# Shaping a nanobody against an archaeal Toprim domain

The surface this nanobody covers is mostly helical, with exposed aromatic and aliphatic side chains bordered by acidic residues and lysines. It belongs to a Toprim domain-containing protein from unclassified Candidatus Bathyarchaeota.

Target sequence, possibly one domain of the protein: MPSIYLNRLSKEERRKLEIYRDLESLAYEMNLTLDAVIVEGSHDKATLKSLGFKIPILQVSCGRTFNQIVDDMVEKFKKVAILTDFDEEGERISRKLTELMERGGVKVDSFYRNSFKKLMKEAGLTTLESIYTLKQELFSRT

Starting nanobody: QVQLVESGGGLVQAGGSLRLSCAASGSDISLFPTGWYRQAPGKQRELVAAIVGKKFAEYADSVKGRFTLSRDNAKNTVYLQMNSLKPEDTAVYYCNVRTKDDYWGQGTQVTVSS

The predicted pose of the binder on its target:
Amino acid sequence: MPSIYLNRLSKEERRKLEIYRDLESLAYEMNLTLDAVIVEGSHDKATLKSLGFKIPILQVSCGRTFNQIVDDMVEKFKKVAILTDFDEEGERISRKLTELMERGGVKVDSFYRNSFKKLMKEAGLTTLESIYTLKQELFSRT
Amino acid sequence: QVQLVESGGGLVQAGGSLRLSCAASGSDISLFPTGWYRQAPGKQRELVAAIVGKKFAEYADSVKGRFTLSRDNAKNTVYLQMNSLKPEDTAVYYCNVRTKDDYWGQGTQVTVSS
């Protein structure tokens, strides 16, 4: 049988589908409002692409210091969001990058990070990469 | 270019209510984060409330449970219902639409007397 028919979804699966659609809606809005988004690694970048991001997606884990990343961004972008993971380490990275970018004149928009965090908490997820797993659960045969 | 016109400010006694309106033109504000900031004398402008995405409203902790943000997409207008007003809510309130460039209204004064 196909892995998903909408009329056969459990209450929990239907709730997770709504969360996924809300994440897609945020991605659409971010394409219109931001110059770029920052993630931790390459799997996160792929995950955001699958969610519909069209703006540049930059990685922290690329062998450069935070200062080097910020120096590169100051001449290219005015407004960004930081979508590192929502665990303790990801929050630390977000705070440090925010500090450095705003000192360098790049505006960091926290609304989208906060909204992602709320949606992911509702889905029981803390890592950005896990959004791809959620997509597979909802739309692929297993 | 987005143009924003605020109204509804004024003088009110502590415990009272006001409703702020922000009428937008030049863009469909349902496509962007939209909301209200405020600035008291000698302080930095701070978030009061904003709609992000289709359904998320973010509120400053100081106004949660007292203020309600809403949007009428047909009128391209965002509203801030302010209940149980306190003297510390006294500020100039600014409507904001967050595109790649931020757009701001002219501001409307809210004064809450004790």
């Amino acid at each position: 049988m196909p892995s998903i028919y909408l009329n056969r979804l459990s209450k929990e699966e239907r709730r997770k589908l709504e969360i996924y659609r809300d994440l897609e809606s945020l991605a659409y809005e971010m394409n219109l409002t931001l110059d770029a988004v920052i993630v931790e690694g390459s799997h996160d970048k792929a995950t955001l692409k699958s969610l519909g991001f069209k703006i540049p997606i930059l990685q922290v884990s690329c062998g450069r210091t935070f200062n080097q990343i910020v120096d590169d961004m100051v001449e290219k972008f005015k407004k960004v969001a930081i979508l590192t993971d929502f665990d303790e380490e990801g929050e630390r990275i977000s705070r440090k990058l925010t500090e450095l970018m705003e000192r360098g004149g790049v505006k960091v928009d926290s609304f989208y990070r906060n909204s992602f965090k709320k949606l992911m908490k509702e889905a029981g997820l803390t890592t950005l990469e896990s959004i791809y797993t959620l997509k597979q659960e909802l739309f692929s045969r297993t | 270019q987005v143009q924003l016109v605020e109204s509804g400010g004024g003088l009110v006694q502590a415990g009272g209510s006001l409703r702020l309106s922000c009428a937008a033109s030049g863009s469909d504000i349902s496509l962007f984060p939209t909301g209200w900031y405020r600035q008291a004398p000698g302080k930095q402008r701070e978030l009061v409330a904003a709609i992000v995405g289709k359904k998320f409203a973010e509120y400053a902790d100081s106004v949660k449970g007292r203020f309600t943000l809403s949007r009428d997409n047909a009128k391209n207008t965002v509203y801030l219902q302010m209940n149980s007003l306190k003297p510390e809510d006294t500020a100039v309130y600014y409507c904001n639409v967050r595109t790649k460039d931020d757009y701001w209204g002219q501001g409307t004064q809210v004064t809450v007397s004790s």

Numbering is sequential along each chain and follows no antibody scheme. All structures and binding changes here are computed predictions, not experimental observations.

At the start, binder L47, A50, V52, E58 and R98 surround target F111. CDR1 lies against target E29, L32, T33 and Y112, while D102 in CDR3 pairs with target K79 and K107. Each candidate is made from, and compared with, the best design so far, called the template.

## V52A/K100R

Predicted affinity is lower with V52A/K100R. In the template, V52 in CDR2 rests against target F111 and Y112, and K100 in CDR3 lies along target L32, T33 and L34. Alanine offers less nonpolar surface and arginine has a bulkier tip, but the candidate cannot be placed reliably, so either could be responsible.

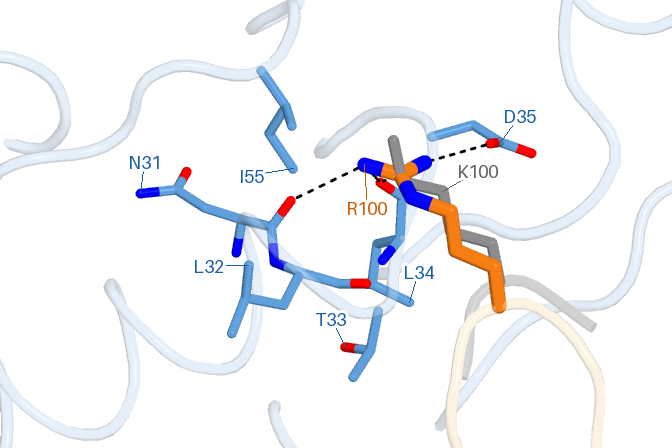
K100R near target L32, T33 and L34, with the old side chain gray, the new one orange and target residues blue. In every panel, a dashed line is a polar contact in that particular model; only those that persist from model to model count as bonds in the text.

## F56N/R98D

Computed binding goes down sharply with F56N/R98D, and no dependable complex emerges. Template F56, in CDR2, contacts target L119, while R98, in CDR3, forms a salt bridge with target D109. Asparagine gives up a hydrophobic ring, and aspartate may repel the former salt-bridge partner.

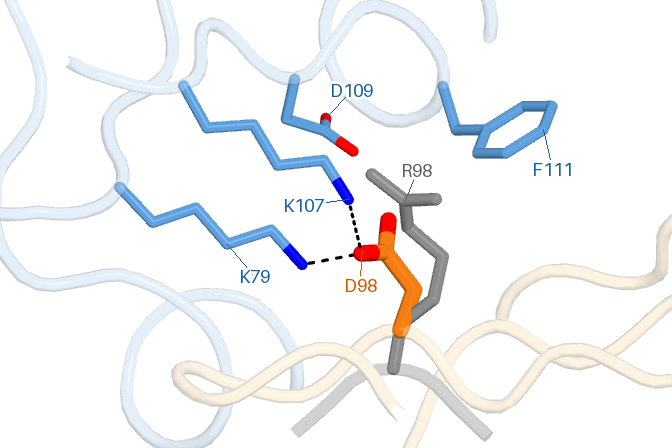
R98D beside target K79, K107, D109 and F111.

## V52A/F56N/K100R

V52A/F56N/K100R is predicted to be severely damaging. Its placement is uncertain, but the loss exceeds that of V52A/K100R alone. This suggests that asparagine is a poor substitute for phenylalanine beside target L119.

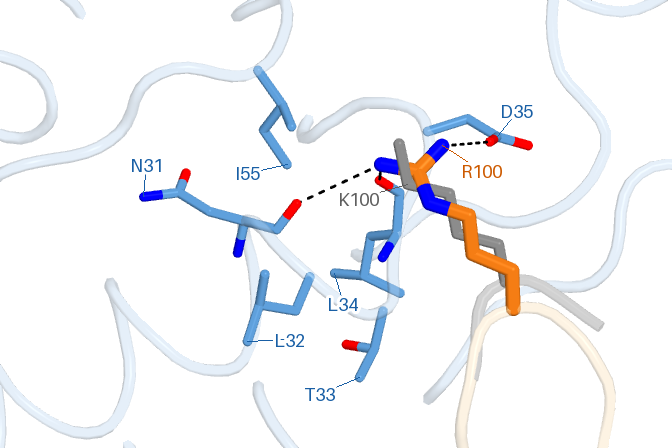
K100R alongside target L32, T33, L34 and D35.

## L31I/G53T

The L31I/G53T candidate is expected to be a weaker binder. Position 31 in CDR1 remains peripheral. In CDR2, T53 keeps glycine's backbone hydrogen bond to target E29 and adds contact with target S25. However, binder K54 loses S25 and binder V52 loses target Y112, so the branched side chain may displace its neighbours.

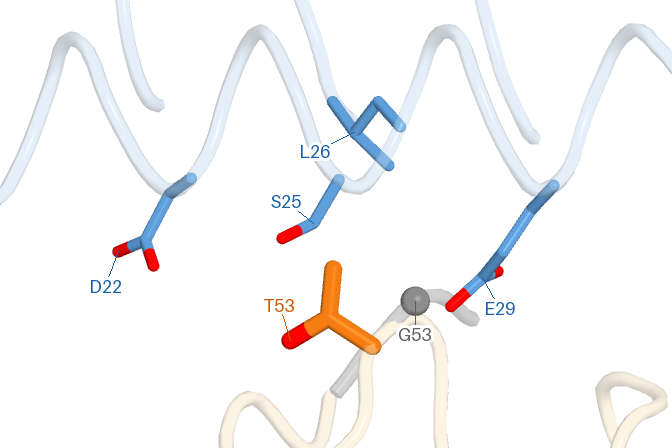
G53T near target D22, S25, L26 and E29.

## L31E/G53I

With L31E/G53I, computed binding goes down. Binder E31 only grazes the surface, while I53 meets target D22, S25, L26 and E29. Meanwhile binder V52 separates from target Y112, and binder F56 from target L119. Extra packing at position 53 apparently comes at the expense of the rest of the loop.

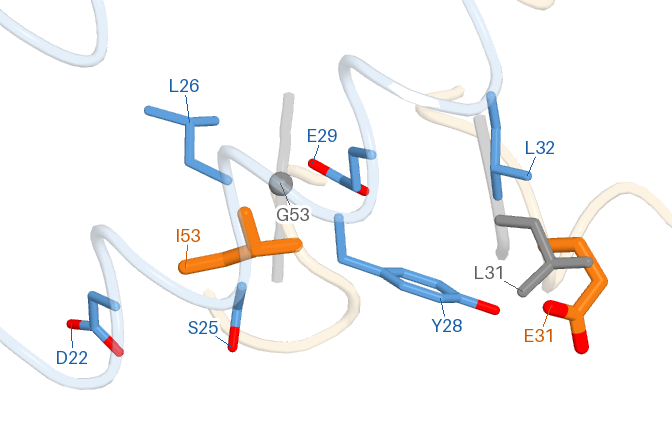
G53I and L31E with target D22, S25, L26, Y28, E29 and L32.

## L31H/E58G

L31H/E58G is predicted to be neutral, and the template stays. Histidine reaches target Y28, whereas leucine only skims the helix. Glycine in CDR2 gives up the contact between E58 and target F111, so gain and loss may cancel.

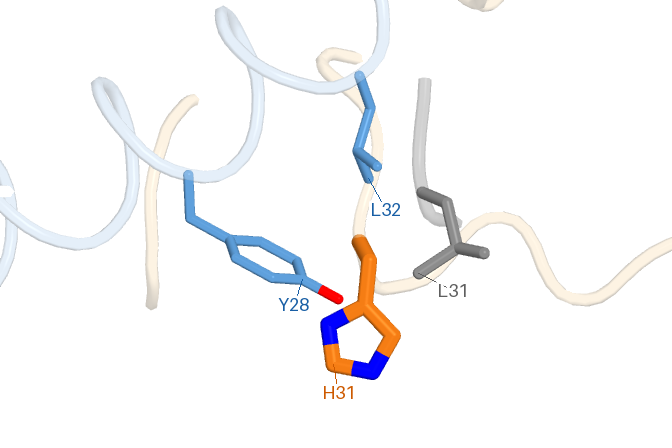
L31H beside target Y28 and L32.

## V52I/R98K

The V52I/R98K pair is predicted to be deleterious. Both original residues touch target F111. Isoleucine could crowd that ring, and lysine could miss arginine's salt bridge to target D109, but the modelled complex is too uncertain to tell.

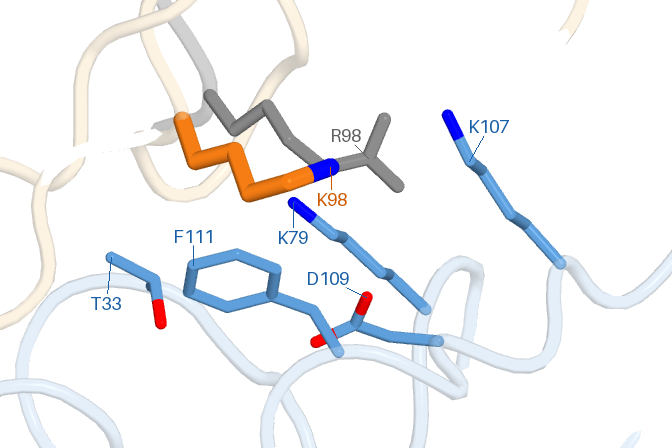
R98K near target T33, K79, K107, D109 and F111.

## K55R/R98K

Predicted affinity is about the same with K55R/R98K, which is not carried forward. In CDR2, R55 preserves the salt bridge to target D22 and adds one to target E122. Binder K98 still touches target F111, but loses both the attraction to D109 and the close approach to the like charges of K79 and K107. These electrostatic changes may balance.

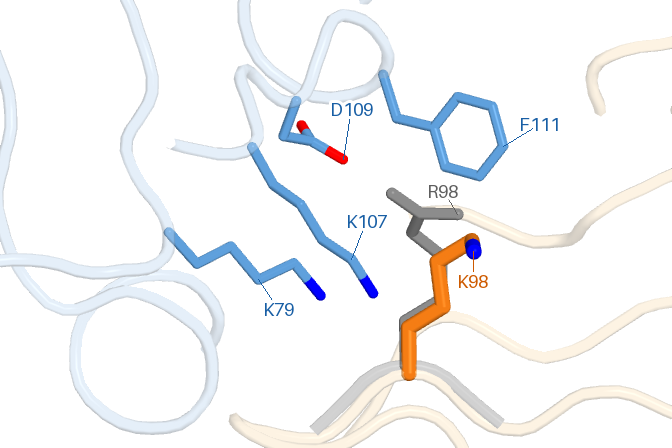
R98K among target K79, K107, D109 and F111.

## R98K/T99Q/K100Q

R98K/T99Q/K100Q is expected to give a much weaker binder. In the template, this CDR3 segment pairs with target D109, bonds through the T99 backbone to target K79, and lies along target L32 to L34. No reliable arrangement emerges for the candidate. Since R98K is tolerated alongside K55R, suspicion falls more on the glutamines.

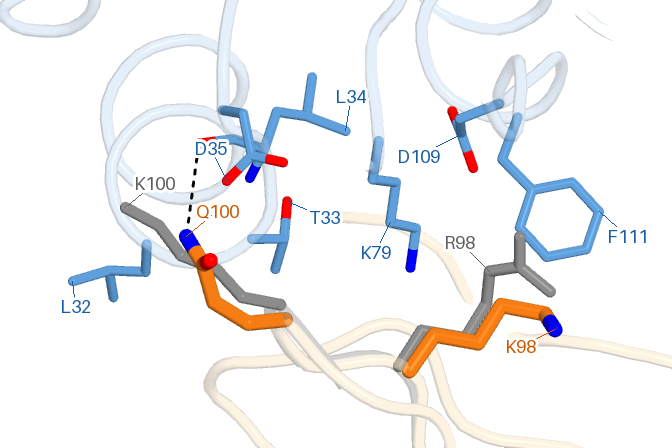
K100Q and R98K with target L32, T33, L34, K79, D109 and F111.

## V52P/F56Y/T99I

Computed binding falls steeply with V52P/F56Y/T99I, and the new contacts are uncertain. Proline may distort CDR2 beside target F111 and Y112, tyrosine adds a hydroxyl to the ring that meets target L119, and isoleucine could disturb the backbone bond to target K79. Their effects cannot be separated.

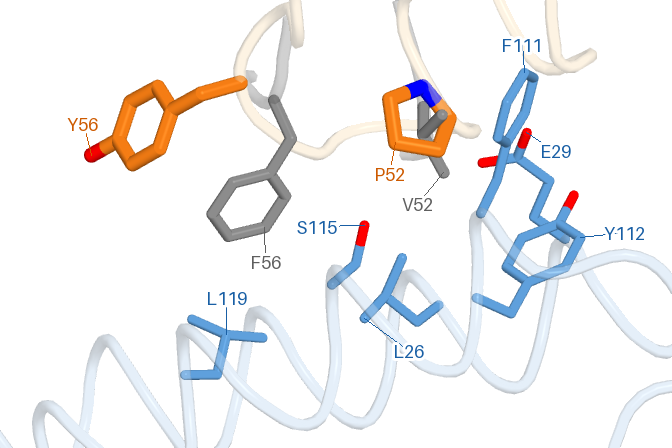
V52P and F56Y, laid onto the earlier design's pose, near target L26, F111, Y112, S115 and L119.

## K54R/R98Q

Predicted affinity is much higher with K54R/R98Q, which becomes the template. Binder R98 pairs with target D109 but also sits near the positive K79 and K107. Glutamine instead hydrogen bonds to K107 and keeps contact with target F111, plausibly turning repulsion into attraction. In CDR2, R54 loses lysine's contact with target S25 and only brushes E29. The contacts point toward position 98, although neither swap is tested alone.

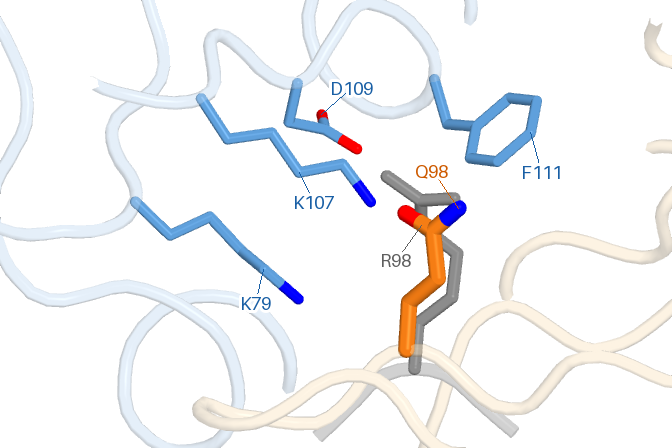
R98Q beside target K79, K107, D109 and F111.

## F56Y/Q98F

F56Y/Q98F is predicted to be strongly deleterious. Template F56 now lies against target S115, K118 and L119, where an added hydroxyl may not fit. Phenylalanine at binder position 98 cannot reproduce the hydrogen bond to target K107. Without a trustworthy complex, both explanations remain tentative.

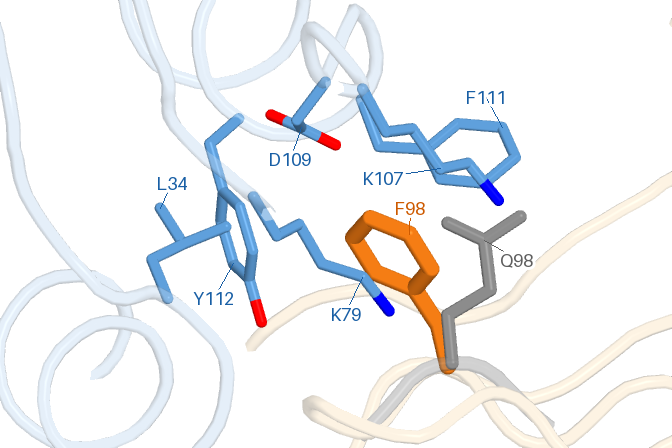
Q98F near target K79, K107, D109, F111 and Y112.

## F32S/A57I

Computed binding goes up with F32S/A57I, and both swaps join the template. In CDR1, serine gives up the ring's contact with target L32 and only lightly touches E29 and T33. Position 57 in CDR2 grazes target K118 before and after. The contacts do not explain the gain.

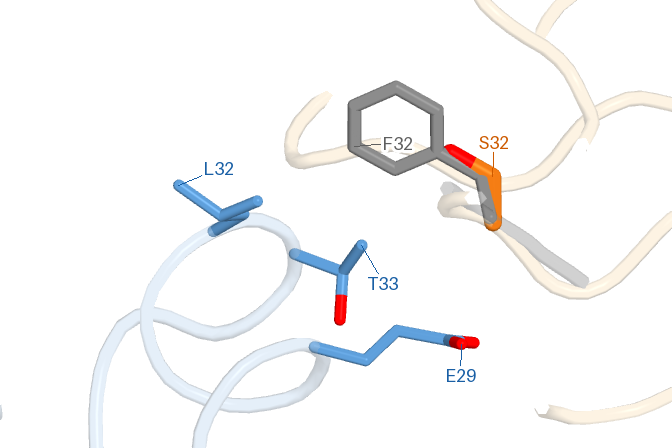
F32S beside target E29, L32 and T33.

## V52G/F56V/E58Q

V52G/F56V/E58Q is predicted to be advantageous and becomes the template. Glycine surrenders valine's packing against target F111 and Y112. Binder V56 keeps target S115 and L119, trading K118 for D22 and L26. Binder Q58 stays against target F111 and hydrogen bonds to S115 and the backbone of N114.

Elsewhere, the backbone of binder S32 gains a bond to target E29, and binder R54 reaches the backbone of target E18. Smaller side chains may together let CDR2 settle differently, which would explain why shrinking position 52 is accommodated here although the V52A candidates lose ground.

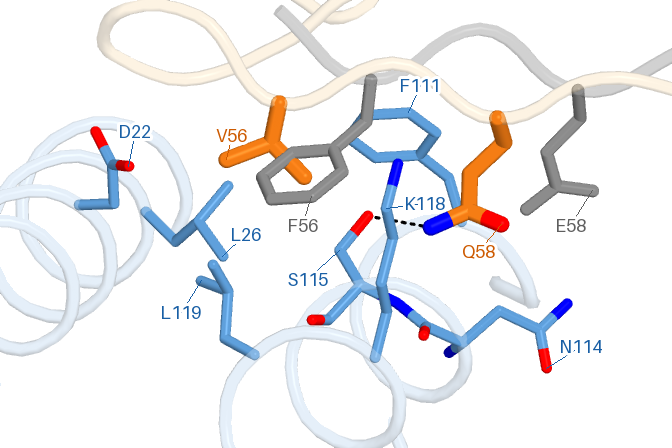
F56V and E58Q with target D22, L26, F111, N114, S115 and L119.

## P33L/Q98N

P33L/Q98N lowers predicted affinity. In CDR1, leucine retains proline's contacts with target F111 and Y112 but loses E29, and binder S32 loses its bond to E29 too. Binder N98 bonds to target K79, whereas Q98 has only slight contact in this template. That gain seems insufficient to offset the loosened CDR1.

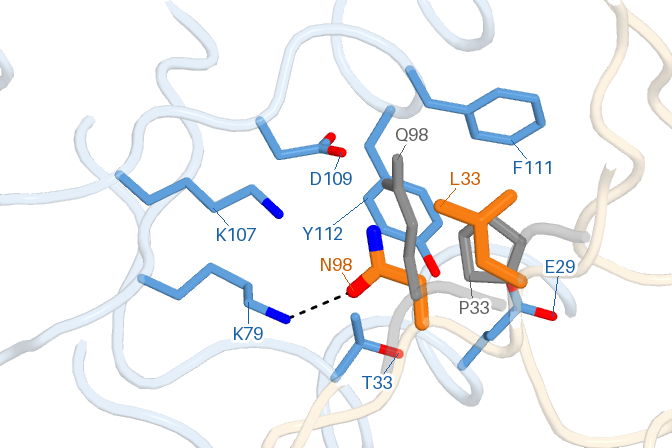
P33L and Q98N near target E29, K79, D109, F111 and Y112.

## L31M/D102R

The L31M/D102R candidate is expected to be a far weaker binder, with no well-defined placement. Template L31 touches target L32, and D102 forms salt bridges with target K79 and K107. Methionine preserves hydrophobic character, so reversing the charge beside the lysines is the likelier cause.

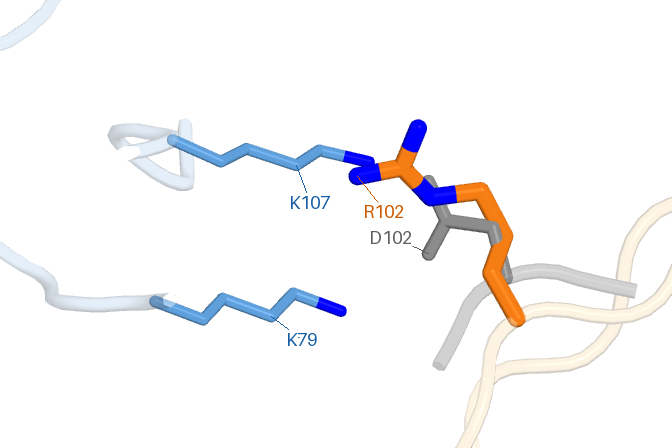
D102R, laid onto the earlier design's pose, beside target K79 and K107.

## S30L/I51L

Predicted affinity is much lower with S30L/I51L. Binder S30 in CDR1 and I51 in CDR2 only skim target E29 and F111, respectively, and neither leucine makes a lasting contact. Hydrogen bonds from binder S32 to target E29 and from binder Q58 to target N114 disappear, suggesting an indirect effect on loop shape or placement.

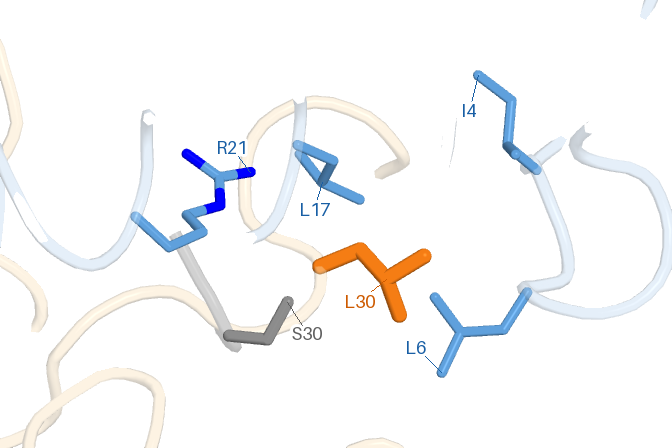
S30L, with the old binder laid onto the new pose, near target I4, L6, L17 and R21.

## G53A/V56N

G53A/V56N is predicted to be highly damaging. Alanine touches target E29 but lacks glycine's backbone bond to it. Asparagine bonds to target S115 but forfeits valine's packing, including that against target L26 and L119. Both losses plausibly contribute.

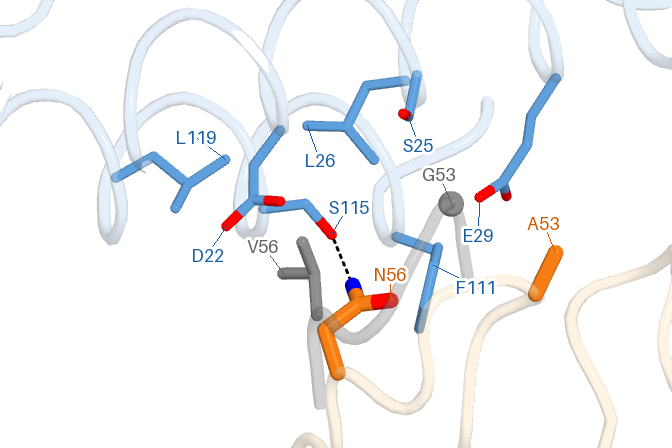
V56N and G53A with target D22, L26, E29, S115 and L119.

## What this target wants from a binder

The best design carries F32S/V52G/K54R/F56V/A57I/E58Q/R98Q, and its predicted affinity is much higher than that of the starting nanobody.

Final sequence: QVQLVESGGGLVQAGGSLRLSCAASGSDISLSPTGWYRQAPGKQRELVAAIGGRKVIQYADSVKGRFTLSRDNAKNTVYLQMNSLKPEDTAVYYCNVQTKDDYWGQGTQVTVSS

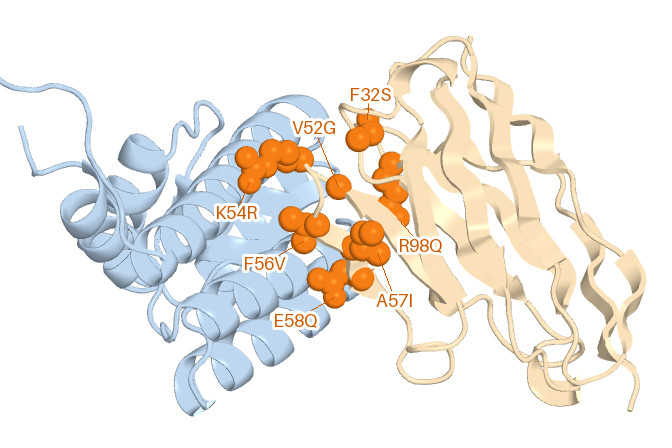
The whole final complex, with the target pale blue, the binder pale orange and side chains that differ from the start as orange spheres.

The predictions favor a compact nonpolar centre, with binder P33 against target F111 and Y112, A50 against target F111, and a hydrophobic residue such as valine at position 56 against target L26 and L119. Hydrogen bonds surround it. The backbones of binder S32 and G53 hold target E29, the amide of Q58 suits target N114 and S115, and the I57 and T99 backbones meet target K118 and K79.

At the edges, they favor complementary charges: binder R54 and K55 near target E18 and D22, binder K100 near target D35, and binder D102 against target K79 and K107. Neutral, polar glutamine appears to suit the mixed charges facing position 98.

The swaps to avoid, each judged only in combination, are asparagine or tyrosine at binder position 56, anything tried in place of G53, aspartate or phenylalanine at 98, and a positive charge at 102. Positions with little direct contact, such as 30 and 51, also call for caution, because they may support the loops that carry the predicted interface.